Biochemist: The target is a cyclic nucleotide-binding domain-containing protein from the Bacillus cereus group.

Target sequence: MKKICNSIKLAEYMKQNNIDSFFSNDMKPYMELIFFKKNEFICRENEEIDYLFFFVEGKAKAFNTLSNGKSVLLCFYDSLQLLGDVELIHSQKTASNVQVMADSYCVGLPLGKVRHQLFHDAKFL

Starting minibinder: PRFFFFFFSNGSNYRIIERVLRSRVRQFKELRRQGDYKAASELLDILRRMLRVLRRNGFPPRVIRLFIRVIDEVR

This is the structural model for those sequences.
Amino acid sequence: MKKICNSIKLAEYMKQNNIDSFFSNDMKPYMELIFFKKNEFICRENEEIDYLFFFVEGKAKAFNTLSNGKSVLLCFYDSLQLLGDVELIHSQKTASNVQVMADSYCVGLPLGKVRHQLFHDAKFL
Amino acid sequence: PRFFFFFFSNGSNYRIIERVLRSRVRQFKELRRQGDYKAASELLDILRRMLRVLRRNGFPPRVIRLFIRVIDEVR
């Protein structure tokens, strides 16, 4: 993943997707614009999460890999999707792989900075 | 809803979701036929986890019923 320093584009994605509406607290200062190149993984199953992601542009697929190496497709994303919220709330590692199928953008919220605020955010919970 | 679901907010996407889930049923049955009971059990656990997420996040009742039917077919 690549962090993009572009406050105008970040603000546009946040406005277009009404991202502020997910929180009671002001999370804008912690938001990052993140780019994923085609075929990169947003997350991998059984790994700890470092971000809460809002998938805002591109295409992605969610899947699991069975112990025999075969893949199980779960769903596709091509518009706003929140990723990592279940893992955060339940203190779990990522349940699935999420891989971008085209160059894609996320608004990322680094959990190392905001975990406490998120656990006390009534609207998020 | 707080967790936007583009493929559940469009009626045409229900048919795509159904086709994906039916493919999972075929995959489950084939794994069991091959004697790969570990992989079949893993697949069933994945489907059950998806159902729990859907229920907790208030997905449309017809999508919930579809998942329940699929899980019942593979039990």

How does the binder sit?

Structural biologist: Its first two helices lie against the target's strands and loop from N64 to L74, and its N-terminal loop reaches target L82. Structures and outcomes here are all computed, not measured. Each trial is compared with the baseline, the best design so far.

Biochemist: Binder R24, in helix 1, packs against target V72 and hydrogen-bonds to the L73 backbone. How would you classify R24->V?

Structural biologist: Affinity-reducing, by prediction, with no reliable binding pose. Valine's side chain cannot donate a hydrogen bond to that target strand, which may explain the loss.

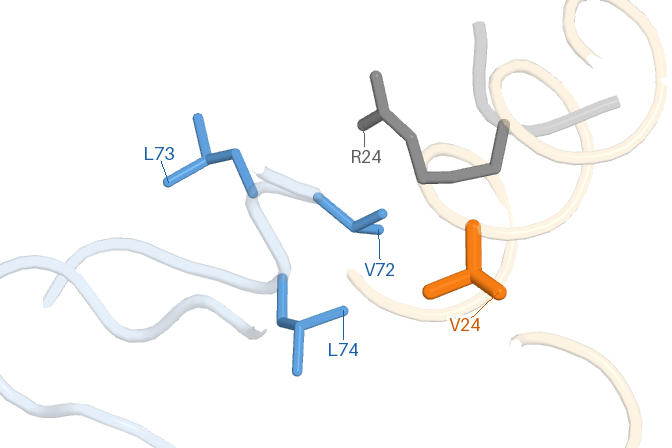
R24->V beside target V72, L73 and L74, with the old side chain gray, the new one orange and target residues blue. Only one of the repeated predictions is pictured each time, with dashes for its possible hydrogen bonds; the description keeps to bonds found in a majority of the models.

Biochemist: Binder R2 grazes target L125, Q27 hydrogen-bonds to the target's S71 backbone, and L31 brushes its L66 and N68. Are R2->F, Q27->D and L31->Y together bad news?

Structural biologist: Neither good nor bad for predicted binding. In a shifted pose, F2 meets a patch including target C43, L83 and V98, and Y31 contacts target L66. D27 loses its bond, as do binder D36 and R56, so gains and losses may cancel.

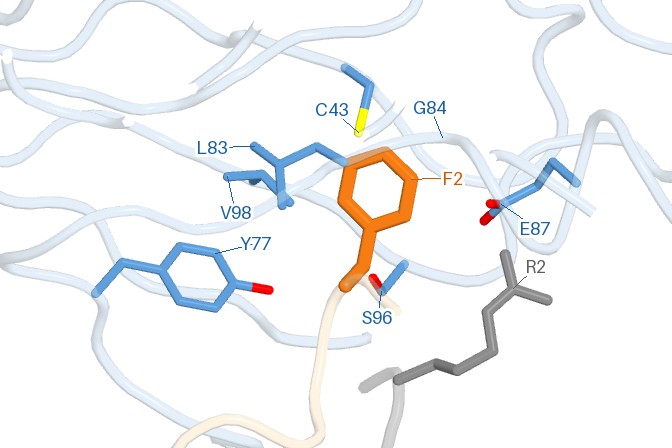
R2->F near target C43, L83 and V98, with the old binder overlaid on the new pose.

Biochemist: Binder A39, in helix 2, rests on target L66. Which way does A39->S move affinity?

Structural biologist: Neither way, the prediction says. Serine, also small, keeps that contact, although binder R56 loses its hydrogen bond to target H90.

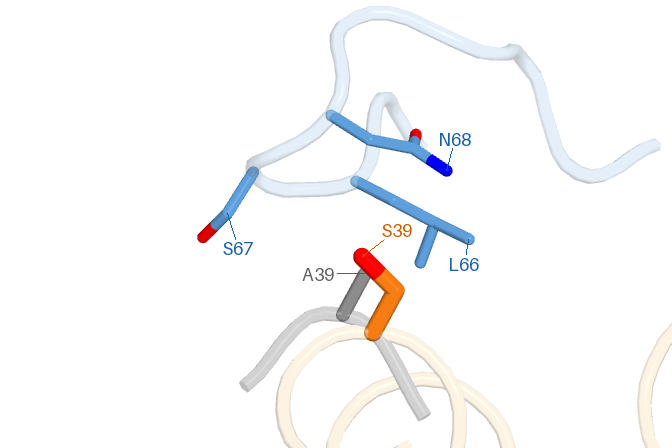
A39->S beside target L66, S67 and N68.

Biochemist: Binder E42, in helix 2, hydrogen-bonds to both the side chain and backbone of target S67. How does E42->D classify?

Structural biologist: As affinity-reducing in the model, which finds no dependable pose. Aspartate keeps the charge but is one methylene shorter, probably too short to make both bonds.

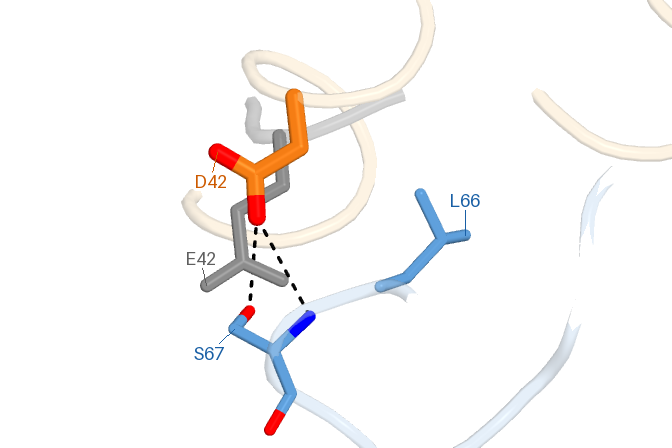
E42->D beside target L66 and S67.

Biochemist: The binder's own L66, in helix 3, has no lasting target contact. Is L66->R bad news?

Structural biologist: No, good news for predicted affinity, and it enters the baseline. The pose shifts: binder A39 gains target N68, binder L43 gains target L66, and R56 leaves target H90. The arginine itself makes no steady contact, so the benefit is presumably indirect.

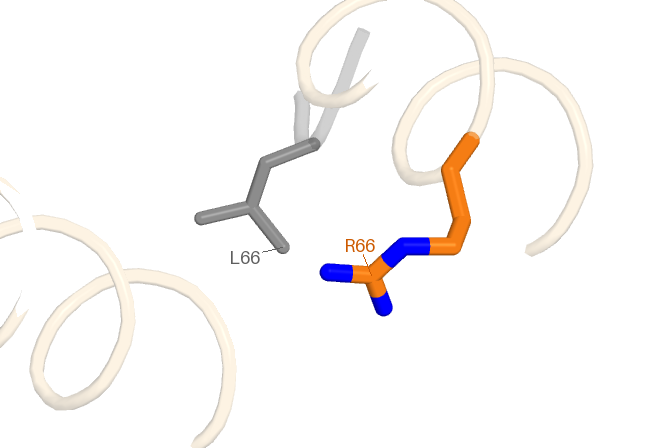
Binder L66->R, with the old binder overlaid on the new pose and no target residue close enough to draw.

Biochemist: Binder F3 now skims target V86, K38 leans on target S67, and I46 on target N64 and V72. Where do F3->W, K38->T and I46->L together send affinity?

Structural biologist: Sharply downward, by prediction, leaving no credible pose. Added bulk or altered branching might spoil the fit, but no single substitution can be blamed.

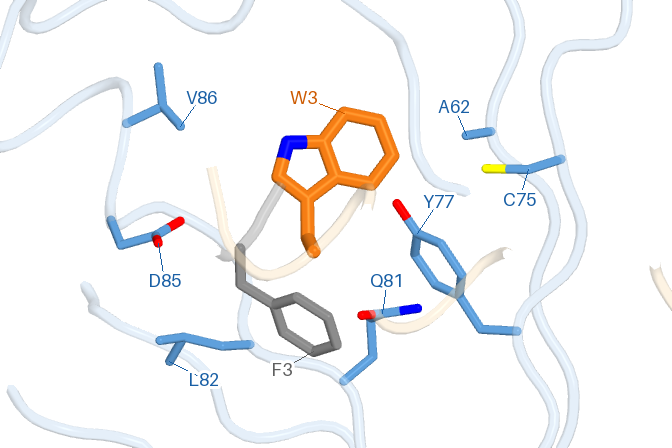
F3->W near target Q81, L82, D85 and V86.

Biochemist: Binder A39 now touches target L66 and N68. Which class does A39->V fall into?

Structural biologist: Predicted affinity-reducing. Valine keeps both contacts, but the pose moves, breaking the hydrogen bonds from binder Q27 to target S71 and binder D36 to target N68. This spot probably accommodates alanine or serine but not a branched side chain.

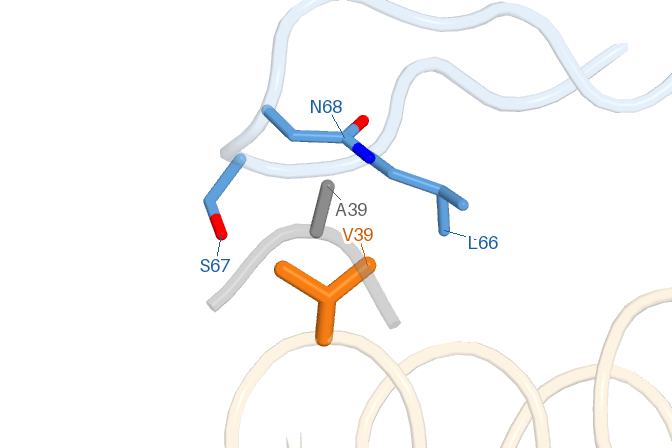
A39->V beside target L66, S67 and N68.

Biochemist: Binder P1 sits on target L125, F6 on target C75, and Q27 bonds to the target's S71 backbone. Is combining P1->M, F6->L and Q27->E bad news?

Structural biologist: Neither good nor bad, as modelled. The pose shifts, M1 finds target F22 and D85, L6 moves to target Q81, and E27 loses its hold. The N-terminal loop seems able to trade one set of contacts for another.

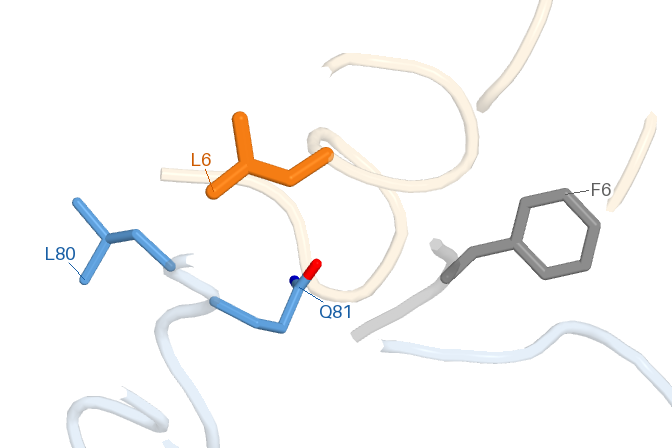
F6->L near target L80 and Q81, with the old binder overlaid on the new pose.

Biochemist: Binder K38, in helix 2, lies against target S67. What direction do you predict for K38->N?

Structural biologist: Neither; affinity is likely unchanged. Asparagine only grazes S67, and binder L43 loses target L66, suggesting that neither contact is essential.

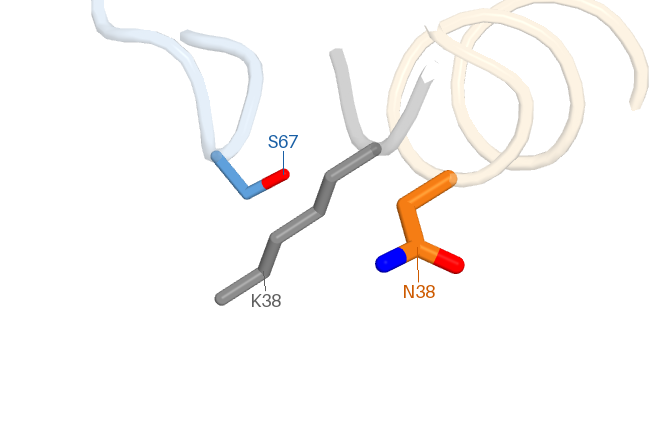
K38->N beside target S67.

Biochemist: Binder F5, in the N-terminal loop, only brushes target L83 and E87. How would you class F5->P?

Structural biologist: Affinity-enhancing, by prediction, so it is carried forward. Proline merely skims target Q81, so contacts don't explain the gain. Its ring may usefully restrain the loop.

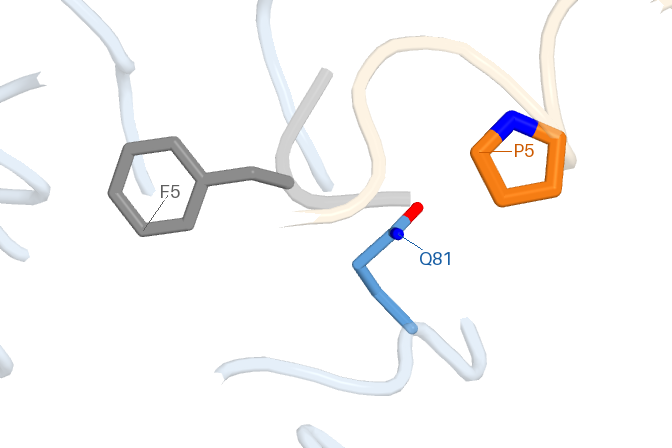
F5->P near target Q81, with the old binder overlaid on the new pose.

Biochemist: Binder V20, in helix 1, lightly touches target L73 and L74. Is V20->I bad news?

Structural biologist: Neither good nor bad for computed affinity. Despite its extra carbon, isoleucine touches those leucines just as lightly.

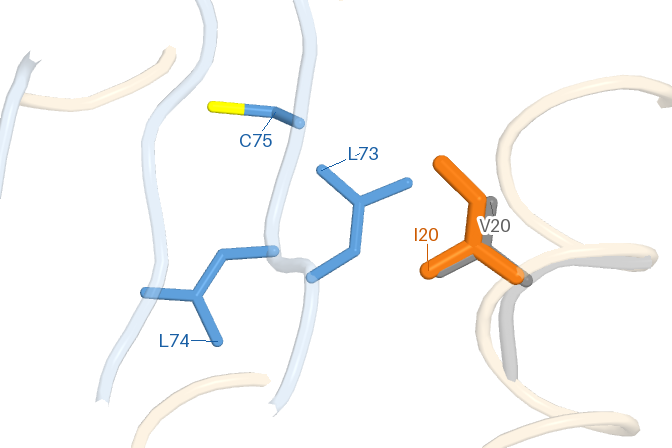
V20->I beside target L73, L74 and C75.

Biochemist: Binder P1 now rests on target L83, F8 has no steady partner, and V20 still grazes the target's leucines. Which way do P1->S, F8->Y and V20->I together shift affinity?

Structural biologist: Upward; affinity likely rises, and all three join the baseline. S1 hydrogen-bonds to target Q81 and the L82 backbone, binder R2 gains bonds to target D85 and F124, and I20 settles on target L73. Y8 has no lasting contact. Since V20->I alone was neutral, better anchoring of the N-terminus is plausible, though no substitution earns sole credit.

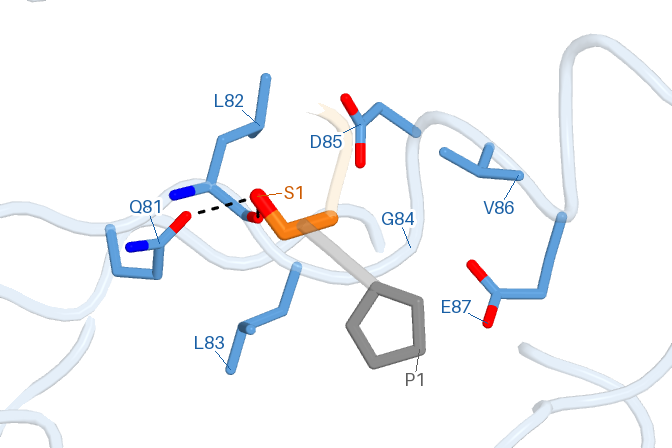
P1->S near target Q81, L82 and D85.

Biochemist: Binder R24 now lies on target V72 and L73, Q34 has no stable contact, and A39 meets target L66 and N68. Classify R24->F, Q34->V and A39->G together.

Structural biologist: Strongly affinity-reducing in the prediction, with no trustworthy pose. Phenylalanine lacks a side-chain hydrogen-bond donor and glycine can loosen a helix, but the effects cannot be separated.

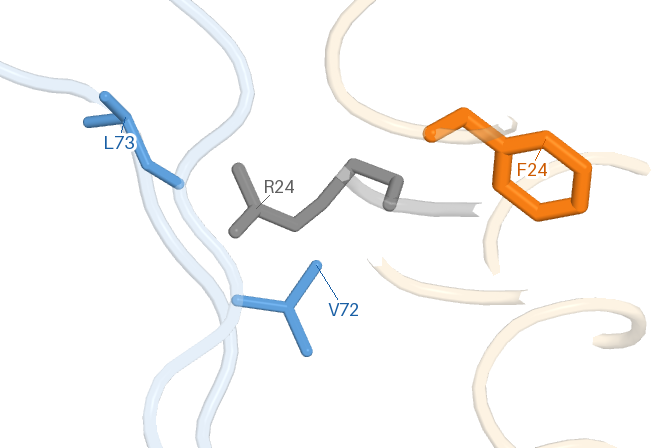
R24->F beside target V72 and L73.

Biochemist: Binder R2 forms a salt bridge and a backbone hydrogen bond with target D85, touches I89, and bonds to the F124 backbone. Is R2->V bad news?

Structural biologist: Neither good nor bad, the model says. The pose shifts and binder S1 loses its bonds, but V2 contacts target V98 and its backbone bonds to target Y77. Binder I20 also gains target L74. The alternative arrangement apparently compensates.

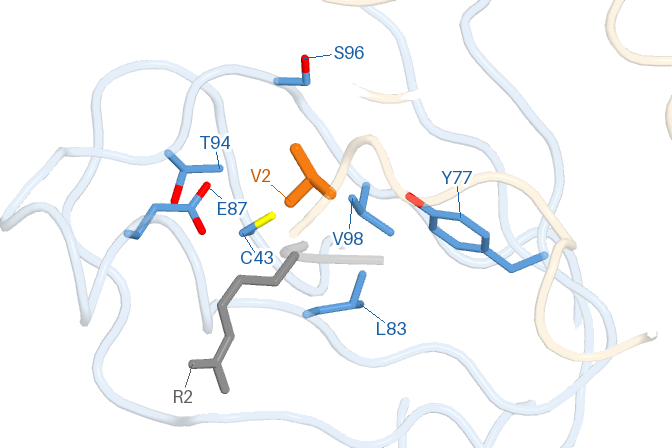
R2->V near target Y77 and V98, with the old binder overlaid on the new pose.

Biochemist: Binder R49, in helix 2, hydrogen-bonds to target N64. Where does R49->L take affinity?

Structural biologist: Steeply downward, by prediction. Leucine only brushes target A95, and binder S1's bonds and R2's backbone bond to target D85 also vanish. Arginine's long reach and polar tip probably help position the whole binder.

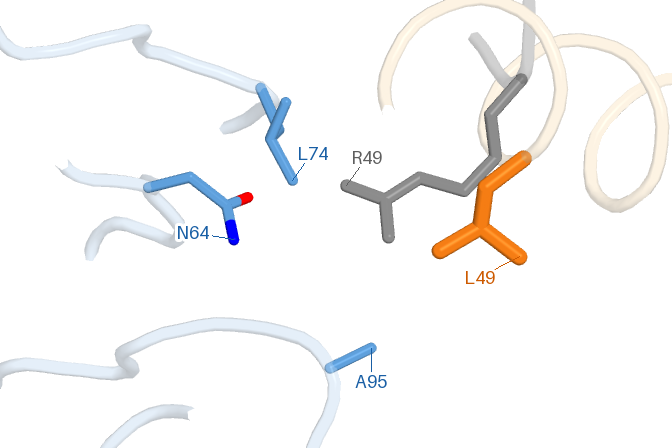
R49->L near target N64, L74 and A95.

Biochemist: Binder F4, in the N-terminal loop, contacts target C75. How does F4->W classify?

Structural biologist: Neutral for predicted affinity. Tryptophan keeps that contact, and its larger ring seems to add nothing.

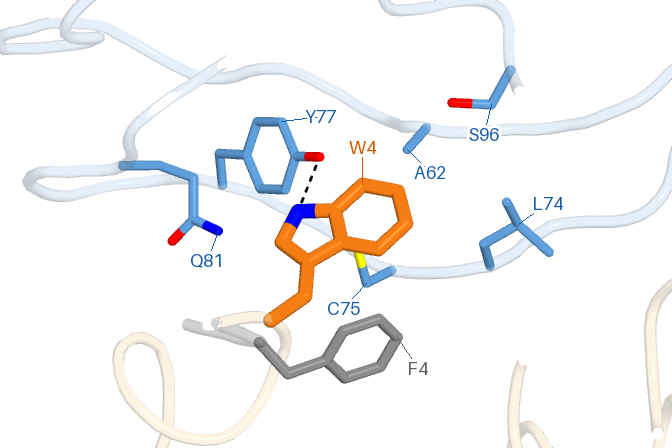
F4->W near target C75, Y77 and Q81.

Biochemist: Binder R24 still lies against target V72 and L73. Is R24->W bad news?

Structural biologist: Neither good nor bad for modelled binding. Tryptophan covers target V72 and L74 and hydrogen-bonds to the L73 backbone, while binder I16 gains target F76. Its ring NH may supply what valine lacked.

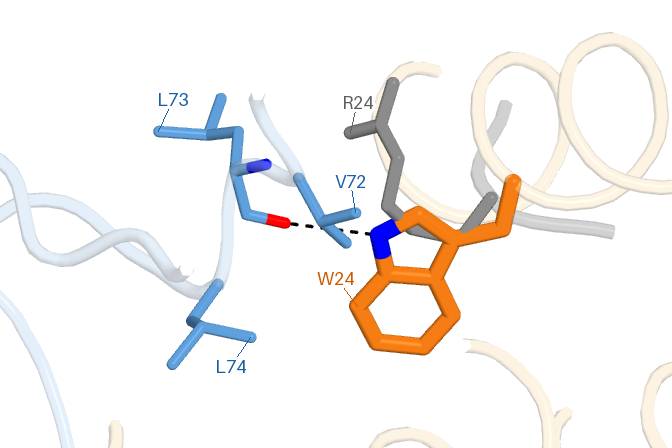
R24->W beside target V72, L73 and L74.

Biochemist: From that same arginine on target V72 and L73, which direction does R24->N take?

Structural biologist: Upward; affinity likely rises, and this becomes the baseline. Asparagine hydrogen-bonds to the target's L73 backbone, and binder I20 gains target L74, although Q27 loses its bond to target S71. A compact donor may let helix 1 fit the strand more snugly.

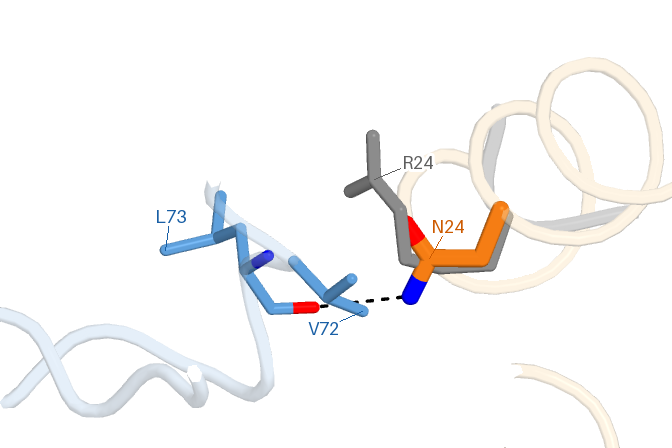
R24->N beside target V72 and L73.

Biochemist: Binder F3 now rests on target L82. How would you classify F3->N?

Structural biologist: Neutral, as predicted. Asparagine makes no lasting contact, but binder F7 picks up target C75, perhaps offsetting the loss.

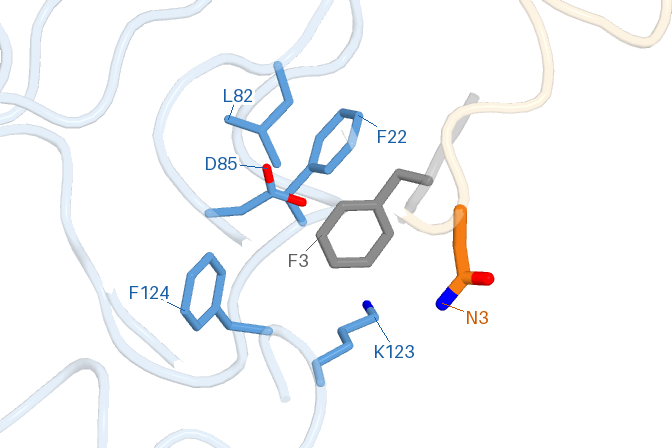
F3->N near target F22, L82 and D85.

Biochemist: Which design is best overall?

Structural biologist: The one carrying P1->S, F5->P, F8->Y, V20->I, R24->N and L66->R. It is predicted to bind far better than the start, with a confidently modelled interface.

Final sequence: SRFFPFFYSNGSNYRIIERILRSNVRQFKELRRQGDYKAASELLDILRRMLRVLRRNGFPPRVIRRFIRVIDEVR

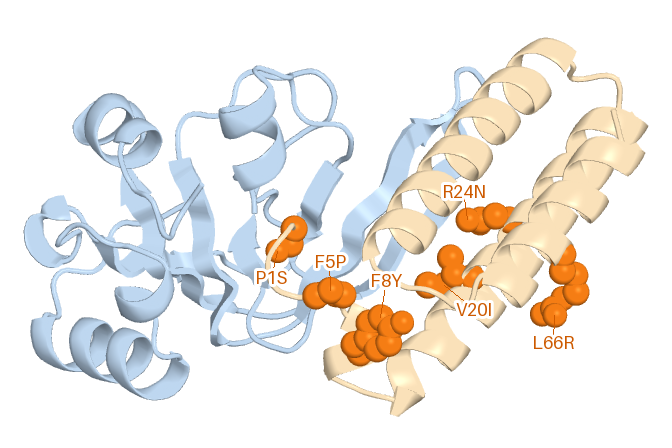
The final complex, with the target pale blue, the binder pale orange and side chains that differ from the start as orange spheres.

Biochemist: What does this target want from a binder?

Structural biologist: The predictions favor polar anchors around a hydrophobic middle. The anchors are a compact donor at binder position 24 for the target's L73 backbone, glutamate at 42 for target S67, and arginine at 49 for target N64. Position 39 should stay small, beside binder D36's bond to target N68. Binder I17, I20, L43, I46 and M50 cover the target strand from V72 to F76, though most were never varied alone.

The N-terminal loop is more forgiving. Proline is favored at 5, while binder S1 and R2 bond to target L82 and D85, and the salt bridge appears replaceable. Arginine at binder position 66 seems to help indirectly. The predictions argue against valine at 24 or 39, aspartate at 42 and leucine at 49.